# Building a Three-Helix Minibinder Against a DUF4242 Domain

The target is a bacterial DUF4242 domain-containing protein, and the binder is a minibinder of 87 residues. No assay was run: the structures are models, and every effect on binding is a model's prediction.

Target sequence: MSYTRVQVFEVPLSWSETMKMFRKTVEPSLNALKKQKVVSRWSSVQTGDHKGVCSGMVIAEFPNKAAMNKYLKTMAAIRDGIAADTGMQFWIYHGTVKASG

Starting binder sequence: SIENQREFNREVLRMKGKLLKEFKKILKNKSFSIEELKKEMEELLKKFYEFLKEEAKKRGVSEEVVERNIKMFRKQLEYLLKKRLKR

Predicted complex (target, then binder):
């Protein structure tokens, strides 16, 4: 049973700065996890820029709960580092996929 | 209101971002002792707290939210300090 996780974030960086950080600190691990079939697919979405506060989402899909747990374990230190380095705030939503197109 | 809460959160993020950049510059100064770094951290926390109180008053945000934000920022600064001391 597949799972989806959405991380909604706001960060006091421009989108350019946010993408630079993402490419350096997050994307390599996401791509490695995708190659390992832990992450089925992922996307990074810009939802707004509010006077130097960038908002967006990172969406990831997993083939099962064990894969999502491995992702969480792998990414924990990266997430903590980003929050401390930038002041990023985020909200997490996840669940089982009930329908898809 | 929802608009006041969103504006508060974004102003808090802007100030936090500014202060984190300032603290990272302080942490790069290798002539600071551990005690001096902790003193700088406390000065930044004081500055942030005064900002939070003023911004919360402006937007009708509760003291509980202010206290939660200051506790979180302390943890973030302590994380950066601990990481610096490992090097």
């Amino acid at each position: 049973m597949s799972y989806t996780r959405v991380q909604v974030f706001e960060v006091p960086l421009s989108w350019s700065e946010t993408m630079k950080m993402f490419r350096k600190t997050v994307e390599p691990s996401l791509n490695a996890l995708k190659k390992q079939k832990v992450v089925s697919r992922w996307s990074s979405v810009q939802t707004g820029d509010h006077k130097g506060v960038c908002s967006g989402m990172v969406i990831a899909e997993f083939p099962n709960k064990a894969a999502m747990n491995k992702y969480l374990k792998t990414m924990a230190a990266i997430r903590d580092g980003i929050a401390a380095d930038t002041g990023m705030q985020f909200w997490i939503y996840h669940g089982t996929v009930k329908a898809s197109g | 209101s929802i608009e006041n809460q969103r504006e508060f959160n974004r102003e808090v993020l802007r100030m936090k971002g500014k202060l984190l950049k300032e603290f990272k510059k302080i942490l790069k100064n290798k002539s600071f002792s551990i005690e001096e770094l902790k003193k700088e951290m406390e000065e930044l926390l004081k500055k942030f707290y005064e900002f939070l109180k003023e911004e919360a008053k402006k937007r009708g945000v509760s003291e509980e939210v202010v206290e939660r934000n200051i506790k979180m920022f302390r943890k973030q600064l302590e994380y950066l300090l601990k990481k610096r001391l490992k090097r």

The site on the target combines three kinds of surface. Strands supply Glu10, Val11, His50, Val53, Gln89 and Trp91. Helices supply Glu17 and the stretch from Ala77 to Thr86, which includes Asp80, Gly81, Ala84 and Asp85. Loops add Pro12, Leu13, Lys51, Gly87 and Met88. It is a mixed site, with small greasy patches set among charged residues and exposed backbone.

The binder meets it with helix 1 and helix 3. In the starting model, helix 1 places Arg10, Leu13 and Arg14 near the strands, and Lys16, Leu20 and Lys24 near Gly87, Thr86 and Asp85. Helix 3 places Gln76, Tyr79 and Leu80 against the target's helical surface around Ala84.

Each trial below changes the current lead, the best design so far. A design that is predicted to be better replaces it.

## 1. Arg10Val, Arg14Ala and Gly17Ser

This trial makes three substitutions in helix 1: Arg10Val, Arg14Ala and Gly17Ser. The calculation sees no real difference, so the starting design remains the current lead.

Arg10 had a salt bridge with the target's Glu10 and a hydrogen bond to His50; Val10 keeps only packing, against Lys51 and Val53. Arg14 had bonded to the backbone of His50 and Lys51, and Ala14 has no lasting contact. Ser17 only grazes Pro12. In compensation, the binder's Glu7 now pairs with Lys51 and bonds to His50, while Asn9 bonds to Glu10. The likely reason for the draw is that these new polar contacts replace the lost ones.

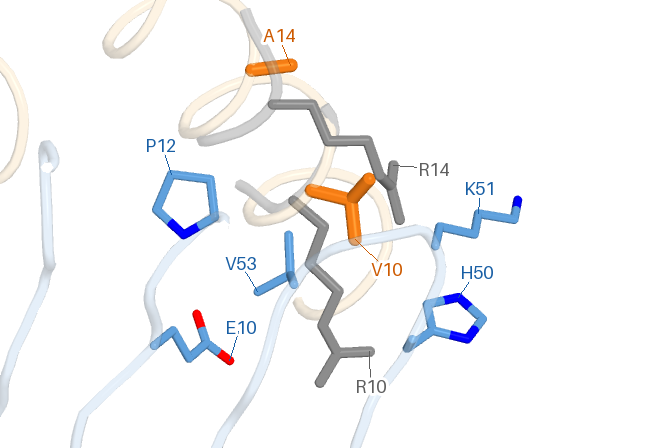
Arg10Val and Arg14Ala in close-up, with the old side chains gray, the new ones orange and target residues Glu10, Pro12, His50, Lys51 and Val53 blue. These views use one predicted model apiece and draw its polar contacts as dashes; only those that persist from model to model count as bonds in the text.

## 2. Leu13Met and Leu20Arg

This trial makes two substitutions in helix 1: Leu13Met and Leu20Arg. The modelled interface deteriorates badly, and the starting design stays in the lead.

In the lead, Leu13 nestles against Glu10, Pro12, Val53 and Gln89, and Leu20 rests on Thr86. With both changed, the model no longer settles on a trustworthy placement for the binder, so there are no new contacts to interpret. Putting a charge where Leu20 met Thr86 may be part of the problem, but the trial cannot separate the two substitutions.

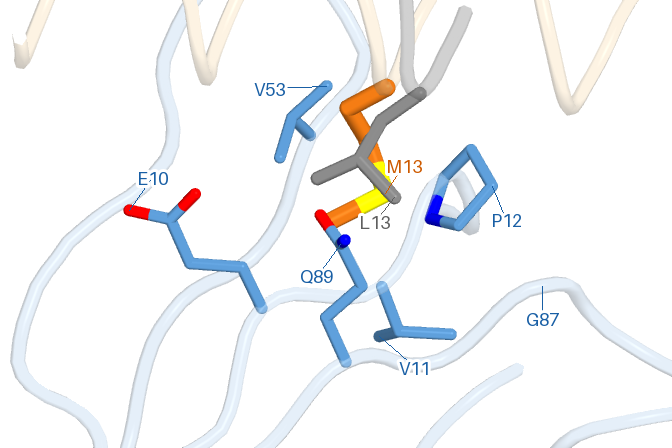
Leu13Met in close-up, with target residues Glu10, Val11, Pro12, Val53, Gly87 and Gln89.

## 3. Gly17Arg and Leu80Asn

This trial makes one substitution in helix 1, Gly17Arg, and one in helix 3, Leu80Asn. The pair is predicted to bind more tightly and becomes the current lead.

Gly17 had no side chain to offer and only brushed Pro12 and Thr86. Arg17 packs on Pro12, bonds to its backbone and forms a salt bridge with the target's Glu17. At position 80, Leu had packed on Ala84 and Asp85; Asn instead bonds to the backbone of Ala84. Met72 also comes to rest on Gln89. A long positive side chain near an acid is a plausible source of the gain, though the two substitutions were not tested apart.

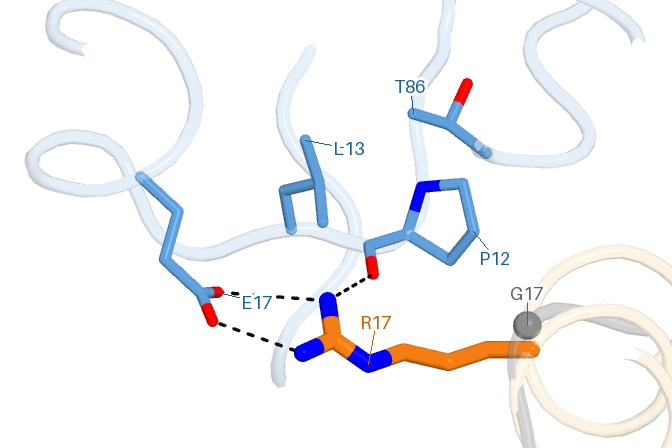
Gly17Arg in close-up, with target residues Pro12, Leu13, Glu17 and Thr86.

## 4. Phe23Tyr, Met72Gln and Asn80Lys

This trial makes three substitutions: Phe23Tyr in helix 1, and Met72Gln and Asn80Lys in helix 3. The calculation strongly disfavors them together, so the lead does not change.

Position 23 has no lasting target contact before or after. Gln72 has only a faint touch on Gln89, where Met72 had packed. Lys80 packs on Ala84 and gains a salt bridge with Asp85, but the binder's Lys24 loses all of its own contacts with that same Asp85. Two lysines may be competing for one acid, so that the new salt bridge comes at the old one's expense. Which substitution does the most harm remains open.

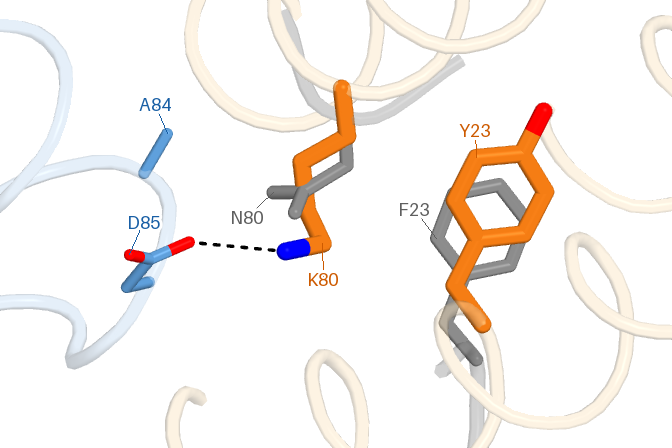
Asn80Lys and Phe23Tyr in close-up, with target residues Ala84 and Asp85.

## 5. Phe8Tyr, Asn9Arg and Gln76Asn

This trial makes three substitutions: Phe8Tyr and Asn9Arg in helix 1, and Gln76Asn in helix 3. The design is favored by the calculation and becomes the current lead.

Asn9 had hydrogen bonds to Glu10 and Gln89. Arg9 exchanges them for a salt bridge with Glu10 and packing against Trp91. Asn76 still packs on Ala84 but no longer on Ala83, and position 8 has no steady target contact either way. Lys16 also gains a bond to the backbone of Gly87. Arg9 suits an acid beside an aromatic ring, which may explain the improvement, but the trial does not isolate it.

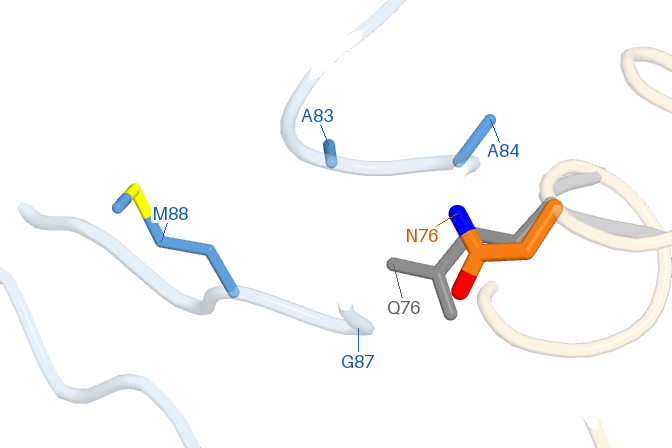
Gln76Asn in close-up, with target residues Ala83, Ala84, Gly87 and Met88.

## 6. Arg9Ala, Arg14Ile and Leu20Lys

This trial makes three substitutions in helix 1: Arg9Ala, Arg14Ile and Leu20Lys. The combination is predicted to bind far more weakly, and the lead stays as it was.

The lead had Arg9 on Glu10 and Trp91, Arg14 bonded to the backbone of His50 and Lys51 and packed on Val53, and Leu20 on Thr86. The model finds no dependable position for the changed binder, so its contacts cannot be read. Ala9 is too short and neutral to replace the salt bridge with Glu10, which is one possible cause among three.

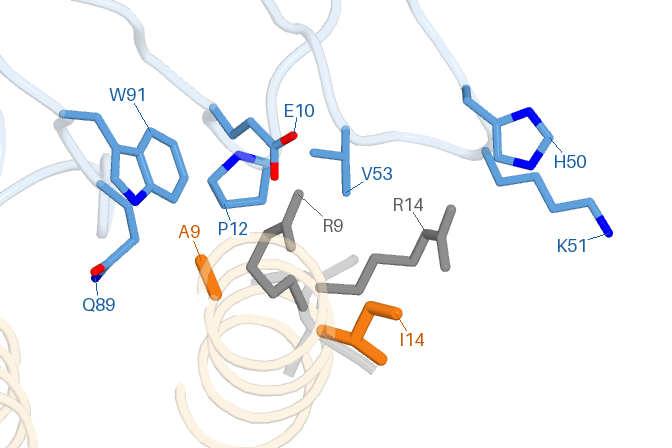
Arg14Ile and Arg9Ala in close-up, with target residues Glu10, Pro12, His50, Lys51, Val53, Gln89 and Trp91.

## 7. Arg14Ile

This trial makes one substitution in helix 1: Arg14Ile. Alone, it is predicted to bind more tightly, and it becomes the current lead.

The contacts do not readily explain this. Arg14 gives up its bonds to the backbone of His50 and Lys51, while Ile14 makes only light contact with Pro12, Lys51 and Val53. Arg10 shifts its packing from His50 to Lys51. One inference is that a greasy side chain sits more cheaply beside Pro12 and Val53 than a charged one. The result also shows that Arg14Ile, on its own, does not account for the failure of the previous trial.

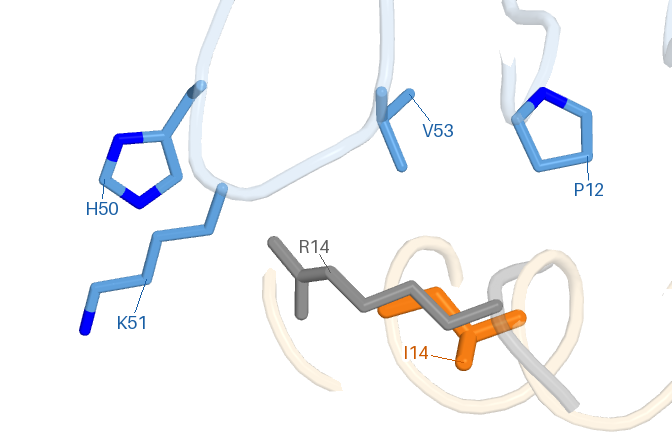
Arg14Ile in close-up, with target residues Pro12, His50, Lys51 and Val53.

## 8. Lys16Tyr

This trial makes one substitution in helix 1: Lys16Tyr. The modelled interface deteriorates sharply, and the lead is kept.

Lys16 packs on Gly87 and bonds to its backbone. Tyr16 still packs there, but the hydrogen bond is gone, and Arg10 loses its packing on Val53. Elsewhere there are gains: Arg17 bonds to the backbone of Pro12 and pairs with Glu17, and Leu20 reaches Asp85. These do not rescue the design. The bulky ring may fit poorly at this spot.

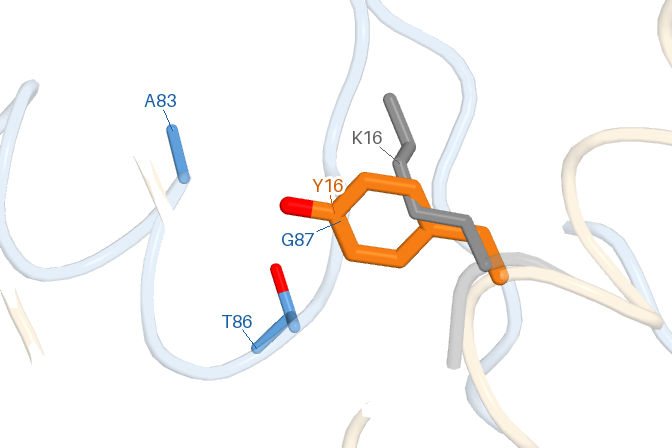
Lys16Tyr in close-up, with target residues Ala83, Thr86 and Gly87.

## 9. Ile14Asp

This trial makes one substitution in helix 1: Ile14Asp. It is strongly disfavored by the calculation, so Ile14 stays in the lead.

Ile14 touches Pro12, Lys51 and Val53 only lightly, yet with Asp14 the model loses a reliable placement of the binder altogether. An acid might be expected to welcome Lys51. The likely trouble is that a short, charged side chain has little to offer Pro12 and Val53, and the nearby lysine does not make up for it.

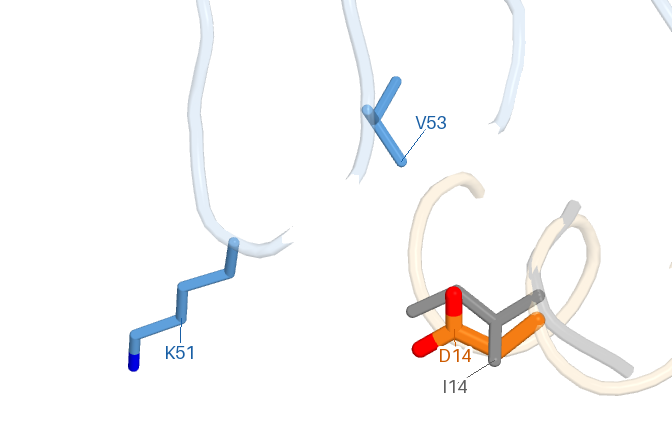
Ile14Asp in close-up, with the variant laid onto the earlier design's pose and target residues Lys51 and Val53 shown.

## 10. Arg9Glu

This trial makes one substitution in helix 1: Arg9Glu. It is predicted to bind far more weakly, and the lead keeps Arg9.

Arg9 pairs with the target's Glu10 and packs on Trp91. Glu9 loses both and merely skims Gln89. Other residues pick up contacts: Glu7 pairs with Lys51, Arg10 packs on His50 and Ile14 packs on Val53. The simplest reading is charge: the substitution replaces attraction to Glu10 with repulsion.

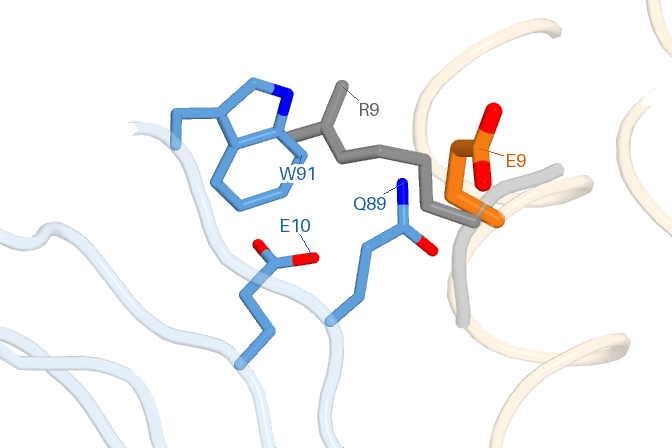
Arg9Glu in close-up, with target residues Glu10, Gln89 and Trp91.

## 11. Lys24Phe

This trial makes one substitution in helix 1: Lys24Phe. The prediction barely moves, and the lead is unchanged.

Lys24 has a salt bridge with Asp85, a bond to its backbone and packing against it. Phe24 retains only the packing. Losing a salt bridge at so little cost suggests that this one contributes little overall, perhaps because the charges are well exposed to water.

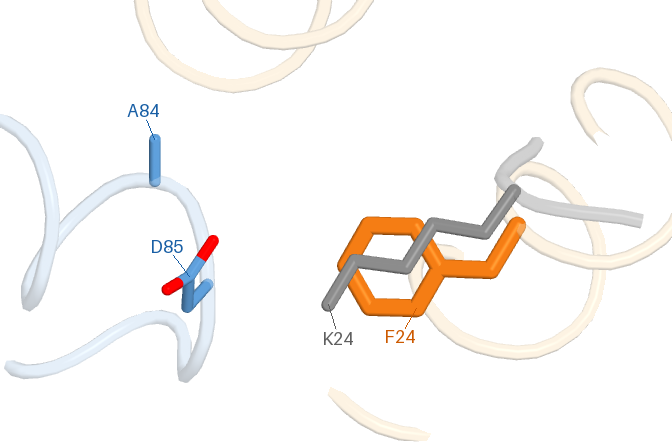
Lys24Phe in close-up, with target residues Ala84 and Asp85.

## 12. Arg10Ser

This trial makes one substitution in helix 1: Arg10Ser. The computed result is again level, and Arg10 stays in the lead.

Arg10 packs on Lys51 and Val53, but its positive charge lies close to that of Lys51. Ser10 makes only slight contact with His50 and Val53. Meanwhile the binder's Glu7 pairs with Lys51, packs on it and bonds to His50. The loss of Arg10's packing is probably offset by relief from like charge and by Glu7's new role.

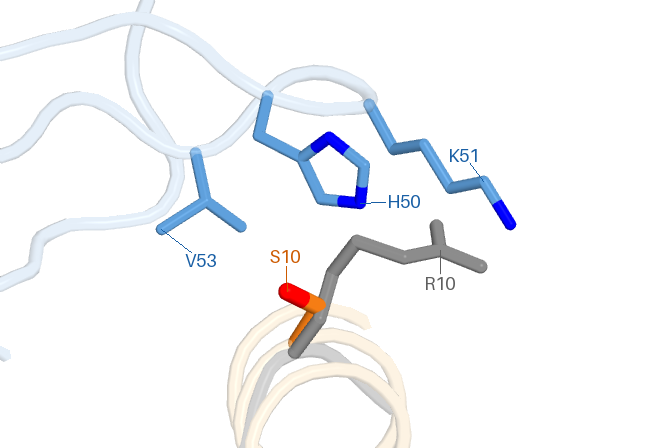
Arg10Ser in close-up, with target residues His50, Lys51 and Val53.

## 13. Arg9Ile, Leu13Ile and Asn76Lys

This trial makes three substitutions: Arg9Ile and Leu13Ile in helix 1, and Asn76Lys in helix 3. Together they are predicted to bind far more weakly, and the lead stands.

The lead has Arg9 on Glu10 and Trp91, Leu13 against Glu10, Pro12 and Val53, and Asn76 on Ala84. The changed binder has no placement the model can vouch for. Ile9 cannot form a salt bridge with Glu10, a likely contributor, but the blame cannot be divided among the three.

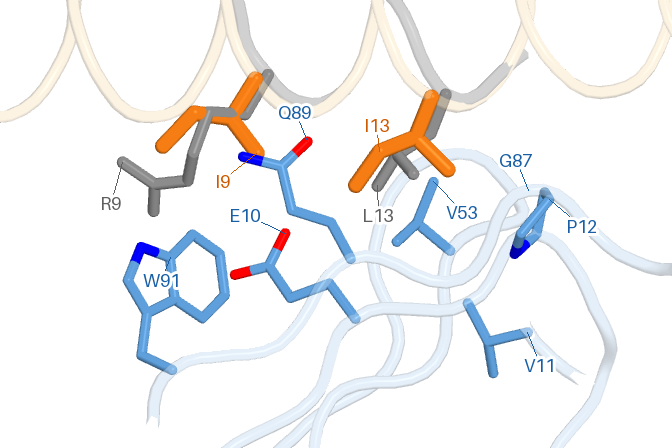
Leu13Ile and Arg9Ile in close-up, with target residues Glu10, Val11, Pro12, Val53, Gly87, Gln89 and Trp91.

## 14. Glu7Arg, Leu13Glu and Arg17Leu

This trial makes three substitutions in helix 1: Glu7Arg, Leu13Glu and Arg17Leu. The calculation disfavors them by a wide margin, so the lead remains.

Glu7 has no steady target contact in the lead, whereas Leu13 packs on Glu10, Pro12 and Val53, and Arg17 on Pro12 and Leu13 of the target. Once more the model cannot place the binder with confidence. Glu13 would bring a negative charge to the target's Glu10, a plausible source of trouble, though the other two substitutions may share in it.

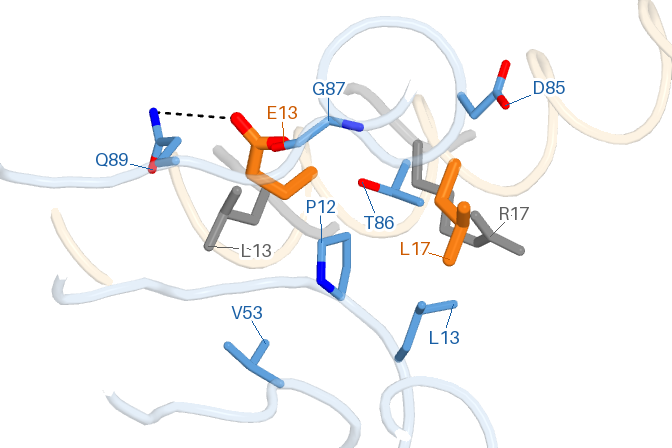
Leu13Glu and Arg17Leu in close-up, with target residues Pro12, Leu13, Val53, Asp85, Thr86, Gly87 and Gln89.

## 15. Met72Glu, Tyr79Phe and Asn80Ser

This trial makes three substitutions in helix 3: Met72Glu, Tyr79Phe and Asn80Ser. The modelled interface improves, and the design becomes the current lead.

Phe79 keeps the packing of Tyr79 on Asp80, Gly81 and Ala84, so the ring appears to matter more here than the hydroxyl. Ser80 loses Asn80's bond to the backbone of Ala84 and only grazes that residue. Glu72 lightly touches Gln89, to which the binder's Asn69 now bonds. Arg17 bonds to the backbone of Pro12, while Lys24 loses its bond to the backbone of Asp85. These mixed changes do not show which substitution helps.

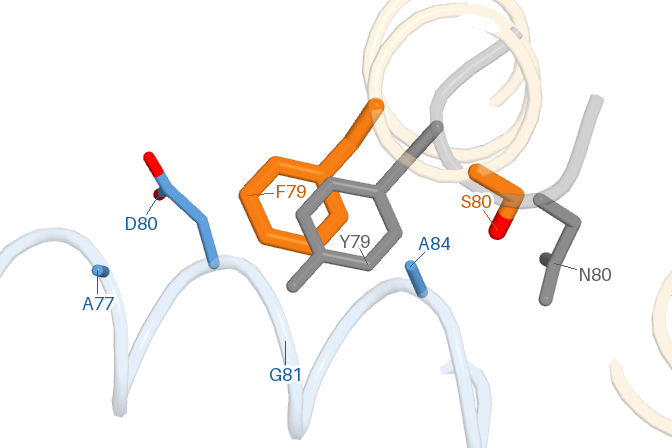
Tyr79Phe and Asn80Ser in close-up, with target residues Ala77, Asp80, Gly81 and Ala84.

## 16. Lys16Val and Glu72Asp

This trial makes one substitution in helix 1, Lys16Val, and one in helix 3, Glu72Asp. The pair is predicted to bind more weakly, and the lead holds.

Val16 scarcely meets Gly87, having lost Lys16's packing and its bond to the backbone there. Asp72 touches Gln89 as lightly as Glu72 did, but Asn69 loses its bond to Gln89. New contacts from Arg17 to Glu17, Leu20 to Thr86 and Asn76 to the backbone of Ala83 do not compensate. Val cannot form the hydrogen bond that Lys16 made, which probably contributes.

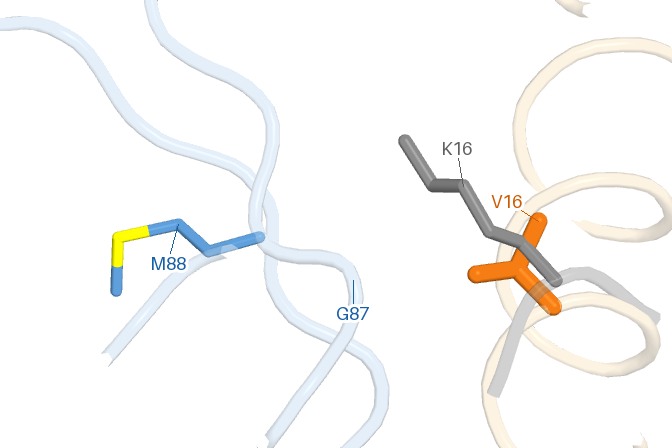
Lys16Val in close-up, with target residues Gly87 and Met88.

## The best design

The overall best is the design from trial 15. It is predicted to bind far more tightly than the starting design, and the model is confident of its interface. It carries Phe8Tyr, Asn9Arg, Arg14Ile, Gly17Arg, Met72Glu, Gln76Asn and Tyr79Phe, with Ser at position 80 in place of the original Leu.

Best binder sequence: SIENQREYRREVLIMKRKLLKEFKKILKNKSFSIEELKKEMEELLKKFYEFLKEEAKKRGVSEEVVERNIKEFRKNLEFSLKKRLKR

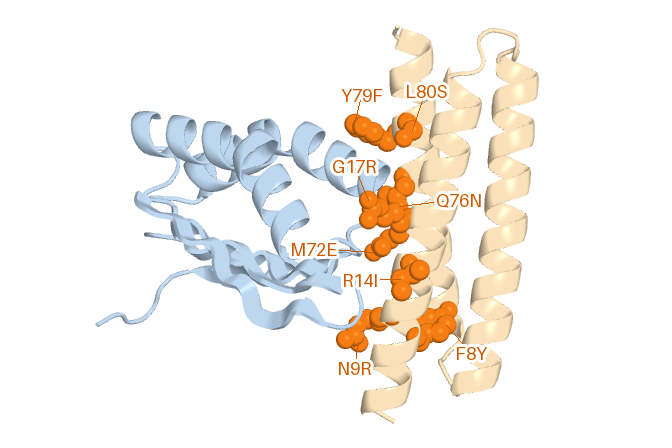
The whole complex, with the target pale blue, the binder pale orange and the side chains that differ from the start shown as orange spheres.

## What this target wants from a binder

The predictions favor a helix 1 that matches the target's charges at its edges and stays greasy at its center. Position 9 wants a positive side chain for Glu10 and Trp91: Glu fails there by itself, and Ala and Ile appear only in failed combinations. Position 13 is best left as Leu, since Met, Ile and Glu all occur in combinations that fail. Position 14 favors Ile over Arg and rejects Asp.

Position 16 favors Lys, which can both pack on Gly87 and bond to its backbone; Tyr is a poor substitute, and Val looks poor in a pair. Arg at position 17 suits Pro12 and Glu17, though its benefit was never isolated. Leu20 is worth keeping, with the caution that Arg and Lys were tried there only alongside other changes. Positions 10 and 24 are more forgiving.

On helix 3, the predictions favor an aromatic ring at 79 against Gly81 and Ala84, with small side chains at 76 and 80. Lys at either of those two positions appears only in failed combinations. Above all, avoid placing negative charge beside Glu10, and do not count on a new salt bridge if it pulls a partner away from an existing one.